Changing an Antibody Against Ribosomal Protein uS9

The binder covers a surface of small ribosomal subunit protein uS9 made of two helical stretches, a polar loop and the edge of the neighboring strands. Charged side chains lie there among patches of nonpolar ones. The binder is an antibody Fv, and residues are numbered sequentially along each chain, not by an antibody scheme. All structures and binding effects here come from computation, not from experiment.

Target: MAISYQLKSPAFRGLGRRKSSVARVILLKGSGKFTINKREAKEYLKSDIYIKDALQPFDLTQTNNTFDIRVTVRGGGLAGQAGAIRLGIARALLEISADYRSVLKEAKMLTRNTKVKERKKPGLRKARKARQFSKR

Starting design: VH: EVQLVESGGGVVQPGRSLRLSCAASEFSSDYSRLHWVRQAPGKGLEWVALIHQKFGLKYYADSVKGRFTISRDNSKNTLYLQMNSLRAEDTAVYYCARQRMGFYGLGKASAVWGQGTTVTVSS VL: EIVMTQSPAFMSATPGDKVNISCKASQDILNRLNWYQQKPGEAAIFIIQEANKLAPGISPRFSGSGYGTDFTLTINNIESEDAAYYFCLQRSPKPYTFGGGTKVEIK

Computed backbone of the complex, before any changes:
Amino acid sequence: MAISYQLKSPAFRGLGRRKSSVARVILLKGSGKFTINKREAKEYLKSDIYIKDALQPFDLTQTNNTFDIRVTVRGGGLAGQAGAIRLGIARALLEISADYRSVLKEAKMLTRNTKVKERKKPGLRKARKARQFSKR
Amino acid sequence: EVQLVESGGGVVQPGRSLRLSCAASEFSSDYSRLHWVRQAPGKGLEWVALIHQKFGLKYYADSVKGRFTISRDNSKNTLYLQMNSLRAEDTAVYYCARQRMGFYGLGKASAVWGQGTTVTVSS
Amino acid sequence: EIVMTQSPAFMSATPGDKVNISCKASQDILNRLNWYQQKPGEAAIFIIQEANKLAPGISPRFSGSGYGTDFTLTINNIESEDAAYYFCLQRSPKPYTFGGGTKVEIK
């Protein structure tokens, strides 16, 4: 477990989990710098899709670019890590204002899972499974 | 640059309904918020309603809550305002607006307004 | 609802002046404040977002400052084309609210 950072201004913290990914998020007053594991977030996540996913809580609370975002994340793949970061950001935003809870909850930003369709079961009713596919 | 065109304004009696439309040249569902804003003759701007384009979350000013309904049809690139139980104080030019937030190197922040449509509520 | 108190309601300026317009929020809104300019007979245009970020295509003579509850729009070296109404808007997840506006005239 990482030691709490020494910060010059108020900091807001959130822990997020998604599958095997764990993200520790710190929000600092700033101008929207976004670092993950000491790297620039775009360099780390590689894809705009993952960055957009992680930053959704800011859009919902209309706090885009209000904070610098510092993340330590471990485990899982980049998609899972983006989801863990998203949950960590949502929880950190709740430390700022309880008013954010309703919008974040309604958009399902405070729960780790939307129940995804279970994977196709091999060897069962092949014809019926052919018309179903999962998307990630 | 997106362009927005409002329509549906007119003169109506108090207690009646109108539906405003706002046609957009494109509708992105990500990170866009769609607004209705009004300006009464000789007055300042008053925010009326907002819908989050992706999540469909709706917010209303207290002055219109319960009477107005904001909605959108993303397949038609159209924002709507259903105005019921109209009152004289609803008389205004109604603007639609699209707000996008720039994200950490993703896209540019923008706020685009239409030219407005006039609603007059008069007996 | 968050009340935005904007002052002054009216001002007259001479070309070249530095002009400050104040906007105060009834509760902490962080940096969630935009500034808009509206010229007579026109739709409003976006000039400042997030309290201090200049919109694309807007003259760098415009600047914004503030955080929390107290915000200022500054127009340096004001020009005749800057005559307009100026509005602040808070953009919290609560209903958005505008300030009452400041009419700026150039003499």

Binder residues are marked heavy-chain or light-chain, and the residues they touch are the target's. Each variant is made from the best design so far and compared with it.

1. Heavy-chain F103, in CDR-H3, rests on the target's L55 and N64. What happens with F103L, which trades the ring for a branched side chain? Result: computed binding stays about level, and the change is not kept. Leucine touches the same two residues, suggesting that this contact does not require a ring.

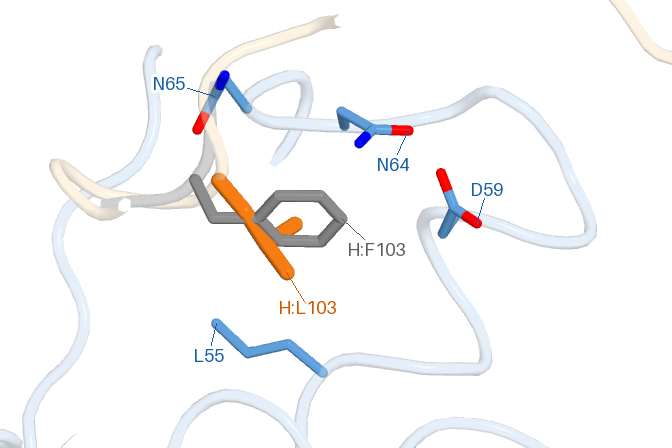
Heavy-chain F103L beside target L55, D59, N64 and N65, with the old side chain gray, the new one orange and target residues blue, as in all close-ups. In every panel, a dashed line is a polar contact in that particular model; the text follows the consensus of the predictions, so the two can differ.

2. Heavy-chain M101 lies against N64 in the target's polar loop. How does the shorter, more polar M101T fare? Result: the model sees little difference, so methionine stays. Threonine still reaches N64, and light-chain E50 now leans on it too. Methionine's extra length seems to add little here.

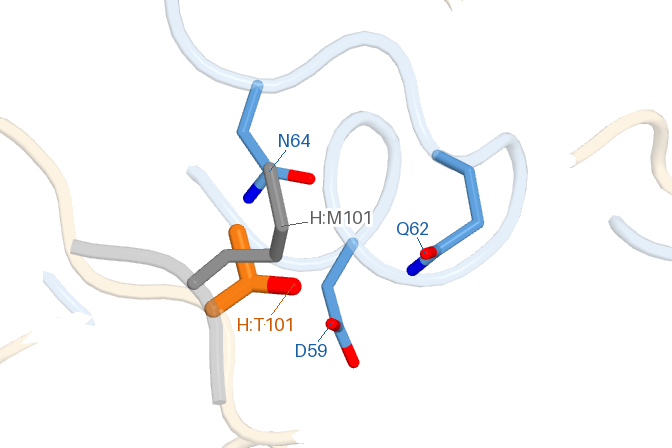
Heavy-chain M101T with target D59, Q62 and N64.

3. Heavy-chain F55 covers L60, A107 and M109, F103 meets L55 and N64, and L106 lies along D48, I51 and K52. What does F55H/F103I/L106E do? Result: the variant is far less likely to bind, by the model, and is dropped. No reliable pose emerges. Histidine brings polarity to a greasy patch and glutamate puts a like charge near D48, but no single change can be blamed.

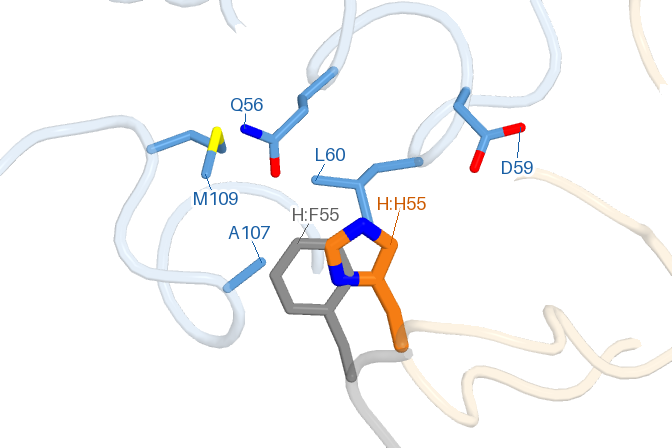
Heavy-chain F55H, one of this variant's changes, with target Q56, D59, L60, A107 and M109.

4. Can leucine stand in for the heavy-chain ring on L60, A107 and M109, with F55L alone? Result: computed binding goes down sharply, and phenylalanine stays. The model cannot place the binder with confidence. Being nonpolar is apparently not enough, and the patch may need phenylalanine's broad, flat shape.

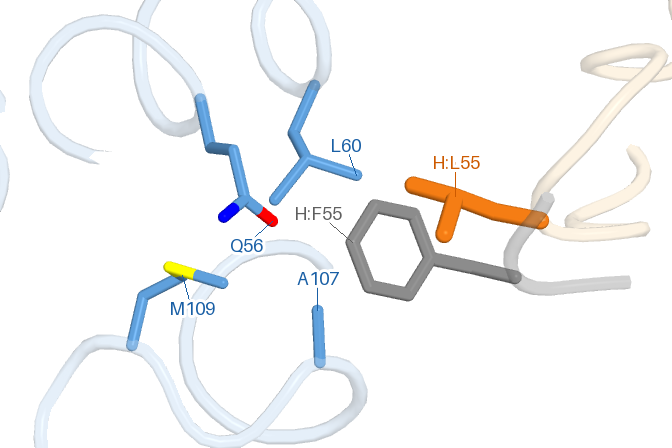
Heavy-chain F55L with target Q56, L60, A107 and M109.

5. Heavy-chain Y104 lies over G32, K33 and F34 and hydrogen-bonds to the backbone of F34. What follows from the much smaller Y104T? Result: computed binding hardly moves, and the change is set aside. The pose shifts, putting threonine against Q62 and N64. Heavy-chain Y59 gains a hydrogen bond to E106, while heavy-chain Y31 loses touch with K52 and D59. Gains and losses may roughly cancel.

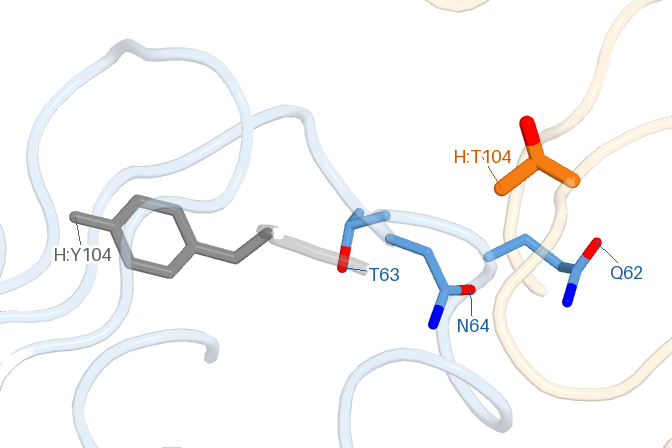
Heavy-chain Y104T with target Q62, T63 and N64, the old binder laid onto the new pose.

6. The same tyrosine lies beside the target's positively charged K33. How does an acid do there, in heavy-chain Y104E? Result: the variant is much less likely to bind, by the model, and is discarded. With no trustworthy pose, contacts cannot explain it. One possibility is that the carboxylate gives up its water without finding a good partner.

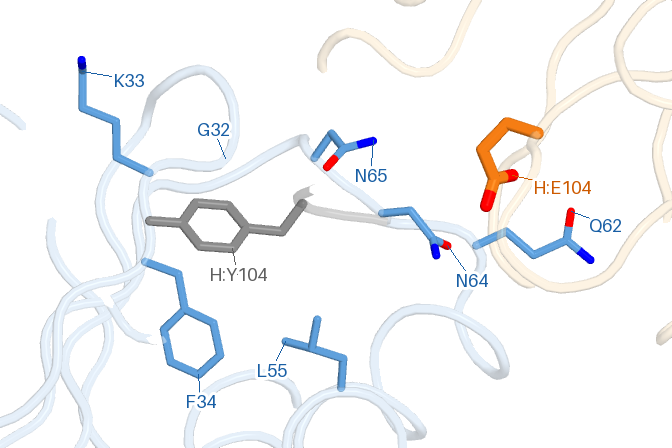
Heavy-chain Y104E laid onto the earlier pose, with target G32, K33, F34, L55, Q62, N64 and N65.

7. What about heavy-chain Y104I, which replaces the ring on G32, K33 and F34 with a branched hydrocarbon? Result: computed binding is about unchanged, so tyrosine remains. The pose shifts again, with isoleucine on Q62, T63 and N64. Heavy-chain Y59 finds E106 and heavy-chain Y31 lets go of K52 and D59. In this design, a smaller neutral residue seems to be accommodated by repositioning the binder.

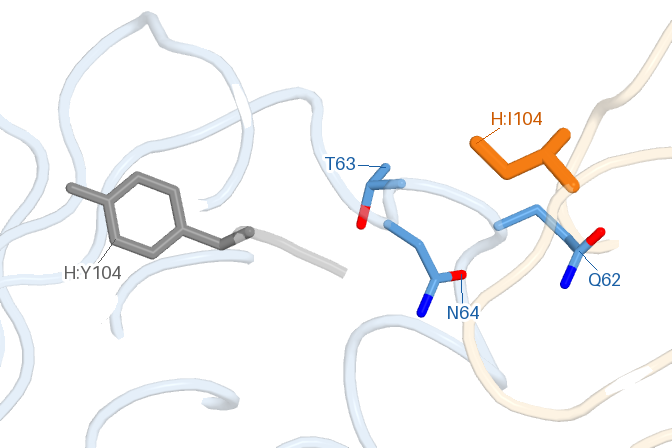
Heavy-chain Y104I with target Q62, T63 and N64, the old binder laid onto the new pose.

8. Heavy-chain Y31, in CDR-H1, sits against K52, Q56 and D59 and hydrogen-bonds to the backbone of K52. What is the effect of Y31I? Result: computed binding goes down, and the change is not taken. No dependable pose is found. A short, branched side chain may cover this face of the helix less well than a ring.

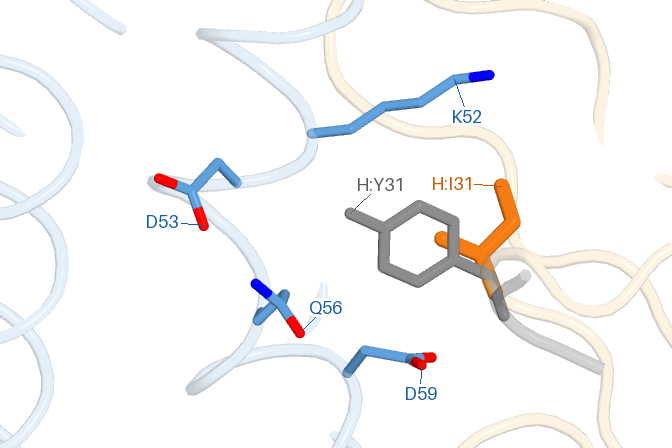
Heavy-chain Y31I with target K52, D53, Q56 and D59.

9. What if heavy-chain Y31F removes only the hydroxyl from that ring on K52, Q56 and D59? Result: computed binding goes up, and this becomes the best design so far. Phenylalanine stays on K52 and D59, without the backbone hydrogen bond or the Q56 contact. The ring appears to be what counts, and the hydroxyl may have cost more to pull from water than its bond repaid.

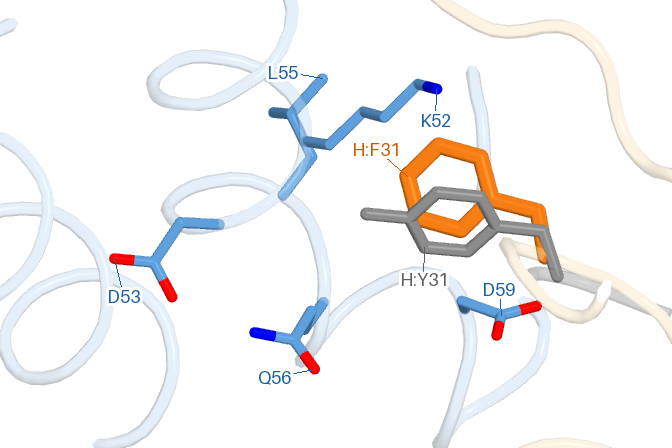
Heavy-chain Y31F with target K52, D53, L55, Q56 and D59.

10. With heavy-chain F31 in place, heavy-chain Y104 touches K33, F34, E40 and A41, hydrogen-bonding to E40 and to the backbones of F34 and A41. How does Y104I fare now? Result: the variant is less likely to bind, by the model, and tyrosine is retained. Isoleucine lands on Q62, T63 and N64 in a different pose. Tyrosine had more bonds to lose this time, which may be why the same change has a different effect.

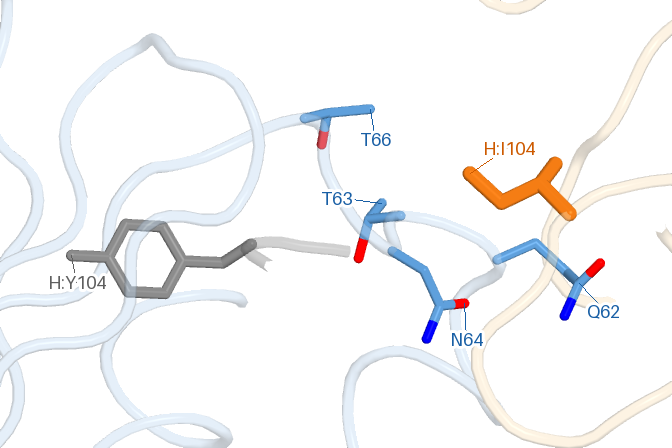
Heavy-chain Y104I with target Q62, T63, N64 and T66, the old binder laid onto the new pose.

11. Light-chain R32, in CDR-L1, now makes a hydrogen bond to the target's Y100. What comes of R32K, which has the same charge and a smaller tip? Result: the variant is more likely to bind, by the model, and the change is carried forward. Lysine lies against Q62 and T63 and hydrogen-bonds to T66 and the backbone of Q62. The backbone of light-chain R91 also bonds to Q62. The compact amine probably fits this polar loop better than arginine's wide guanidinium group.

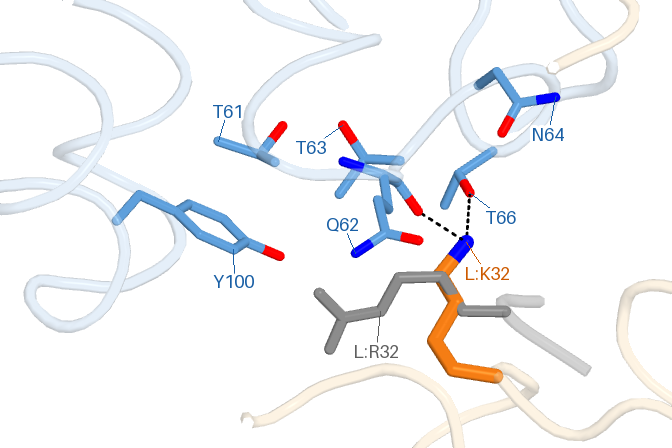
Light-chain R32K with target T61, Q62, T63, N64, T66 and Y100.

12. Heavy-chain F55 now contacts Q56, L60, A107 and M109. What does adding a hydroxyl, with F55Y, do? Result: computed binding goes down steeply, so phenylalanine is kept. Tyrosine stays on L60 and A107 and hydrogen-bonds to Q56, but the M109 contact disappears, as does heavy-chain K54's bond to Q56. Taken with leucine, this suggests a site particular about both shape and polarity.

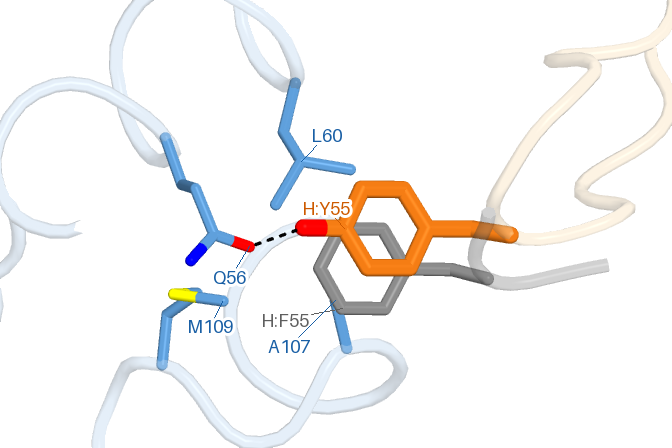
Heavy-chain F55Y with target Q56, L60, A107 and M109.

13. Heavy-chain D30 forms a salt bridge with K52. Heavy-chain R33 forms one with D59, bonds to its backbone and touches Q62, while light-chain K53 only grazes N65. What happens when heavy-chain D30N/R33P is combined with light-chain K53P? Result: the variant is far less likely to bind, by the model, and is abandoned. It has no convincing pose. Two salt bridges are removed and the prolines may distort their loops, but these effects cannot be separated.

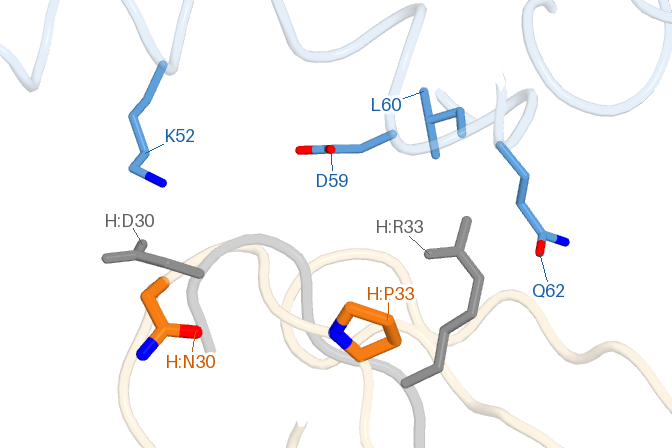
Heavy-chain D30N/R33P with target K52, D59, L60 and Q62.

14. Can a neutral ring take over from that arginine at D59 and Q62, with heavy-chain R33Y alone? Result: computed binding goes down, and arginine stays. Tyrosine touches both residues and still bonds to the backbone of D59, but the salt bridge is gone, along with light-chain R91's bond to Q62. The acidic D59 seems to prefer a positive partner.

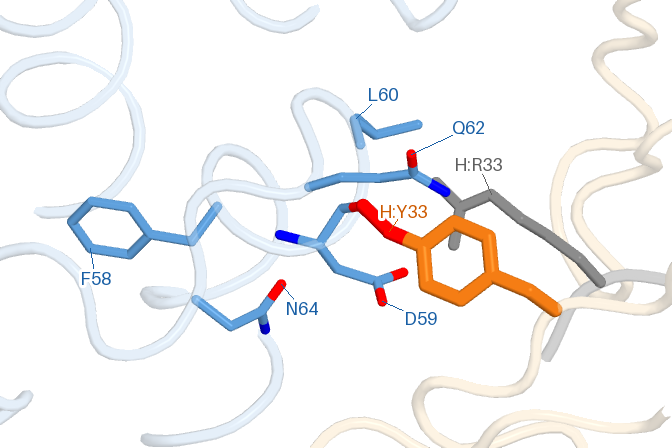
Heavy-chain R33Y with target F58, D59, L60, Q62 and N64.

15. The backbone of heavy-chain G102 bonds to N64, heavy-chain F103 rests on L55, F58 and N64, and light-chain P95 has no lasting target contact. What do heavy-chain G102S/F103L and light-chain P95G do together? Result: computed binding goes up, and all three changes are adopted. Serine only brushes N64 and N65, leucine adds D59 to the old contacts, and glycine stays off the target. Heavy-chain Y104 gains F58 and N65 and heavy-chain Y59 bonds to E106, though light-chain K32 and R91 lose their bonds to Q62. CDR-H3 may be seated better, but no one change earns the credit, and F103L alone was neutral in the starting design.

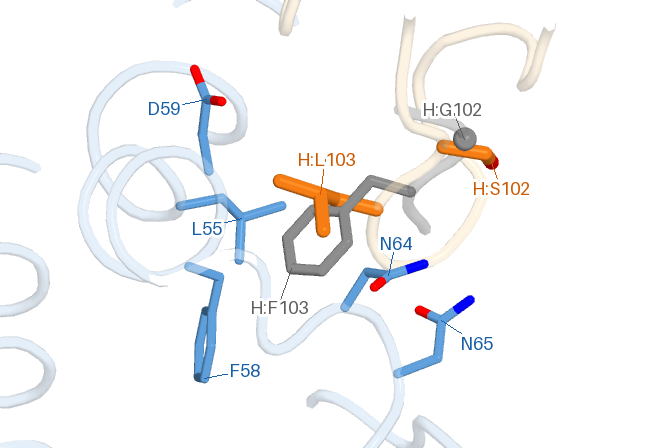
Heavy-chain G102S/F103L with target L55, F58, D59, N64 and N65.

16. Heavy-chain Y59 bonds to E106, L103 covers L55, F58, D59 and N64, and L106 lies on D48, I51 and K52. How does the smaller, polar set Y59N/L103S/L106N fare? Result: computed binding goes down a long way, and the variant is not kept. The pose shifts: heavy-chain N59 has no regular contact, S103 touches only K52, and N106 just skims N65. Heavy-chain Y104 also loses G32, F58 and its bond to N65. Lost nonpolar packing is a plausible cause, though the three changes cannot be told apart.

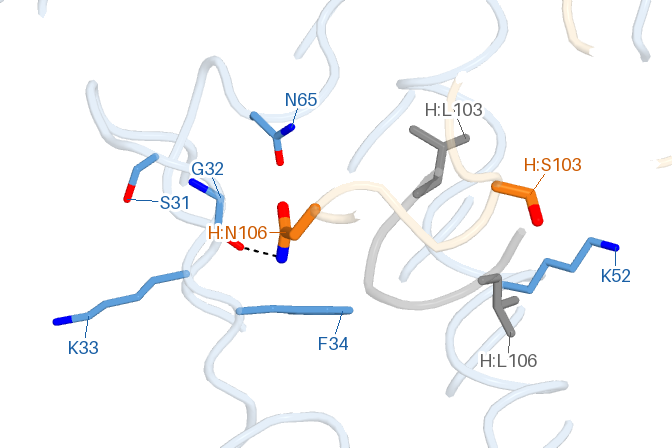
Heavy-chain L103S/L106N with target S31, G32, K33, F34, K52 and N65, the old binder laid onto the new pose.

The best design overall is variant 15, carrying heavy-chain Y31F/G102S/F103L and light-chain R32K/P95G. It is far more likely to bind than the starting design, by the model, and its interface is predicted with confidence.

Final design: VH: EVQLVESGGGVVQPGRSLRLSCAASEFSSDFSRLHWVRQAPGKGLEWVALIHQKFGLKYYADSVKGRFTISRDNSKNTLYLQMNSLRAEDTAVYYCARQRMSLYGLGKASAVWGQGTTVTVSS VL: EIVMTQSPAFMSATPGDKVNISCKASQDILNKLNWYQQKPGEAAIFIIQEANKLAPGISPRFSGSGYGTDFTLTINNIESEDAAYYFCLQRSPKGYTFGGGTKVEIK

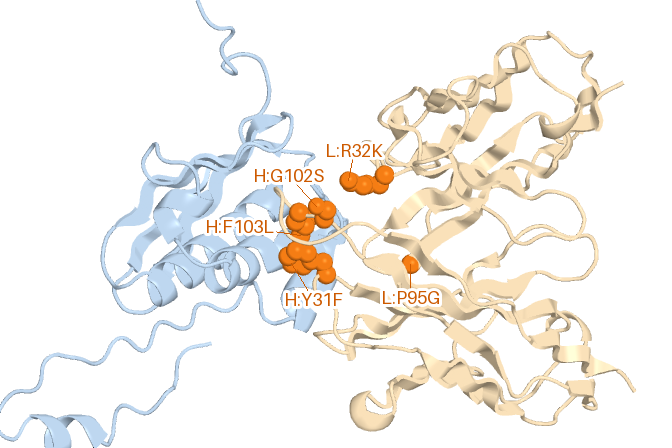
The whole final complex, with the target pale blue, the binder pale orange and the side chains that differ from the start as orange spheres.

What does this target want from a binder? The predictions favor phenylalanine at heavy-chain 55, over L60, A107 and M109, and at heavy-chain 31, against K52 and D59. They favor arginine at heavy-chain 33 to pair with D59, and lysine at light-chain 32 for the polar loop from Q62 to N64. In CDR-H3 they lean toward nonpolar residues at 103, on L55 and F58, and at 106, on I51, with tyrosine at 104, which finally lies against L55, F58, F67 and I69. Heavy-chain D30's salt bridge to K52 is retained, though it is never tested alone.

The predictions argue against leucine or tyrosine at heavy-chain 55, isoleucine at 31, glutamate at 104, giving up the charge at 33, and making several contact residues small and polar at once. A new hydrogen bond is no guarantee of better computed binding, and a change that is neutral in one design needs another look in the next.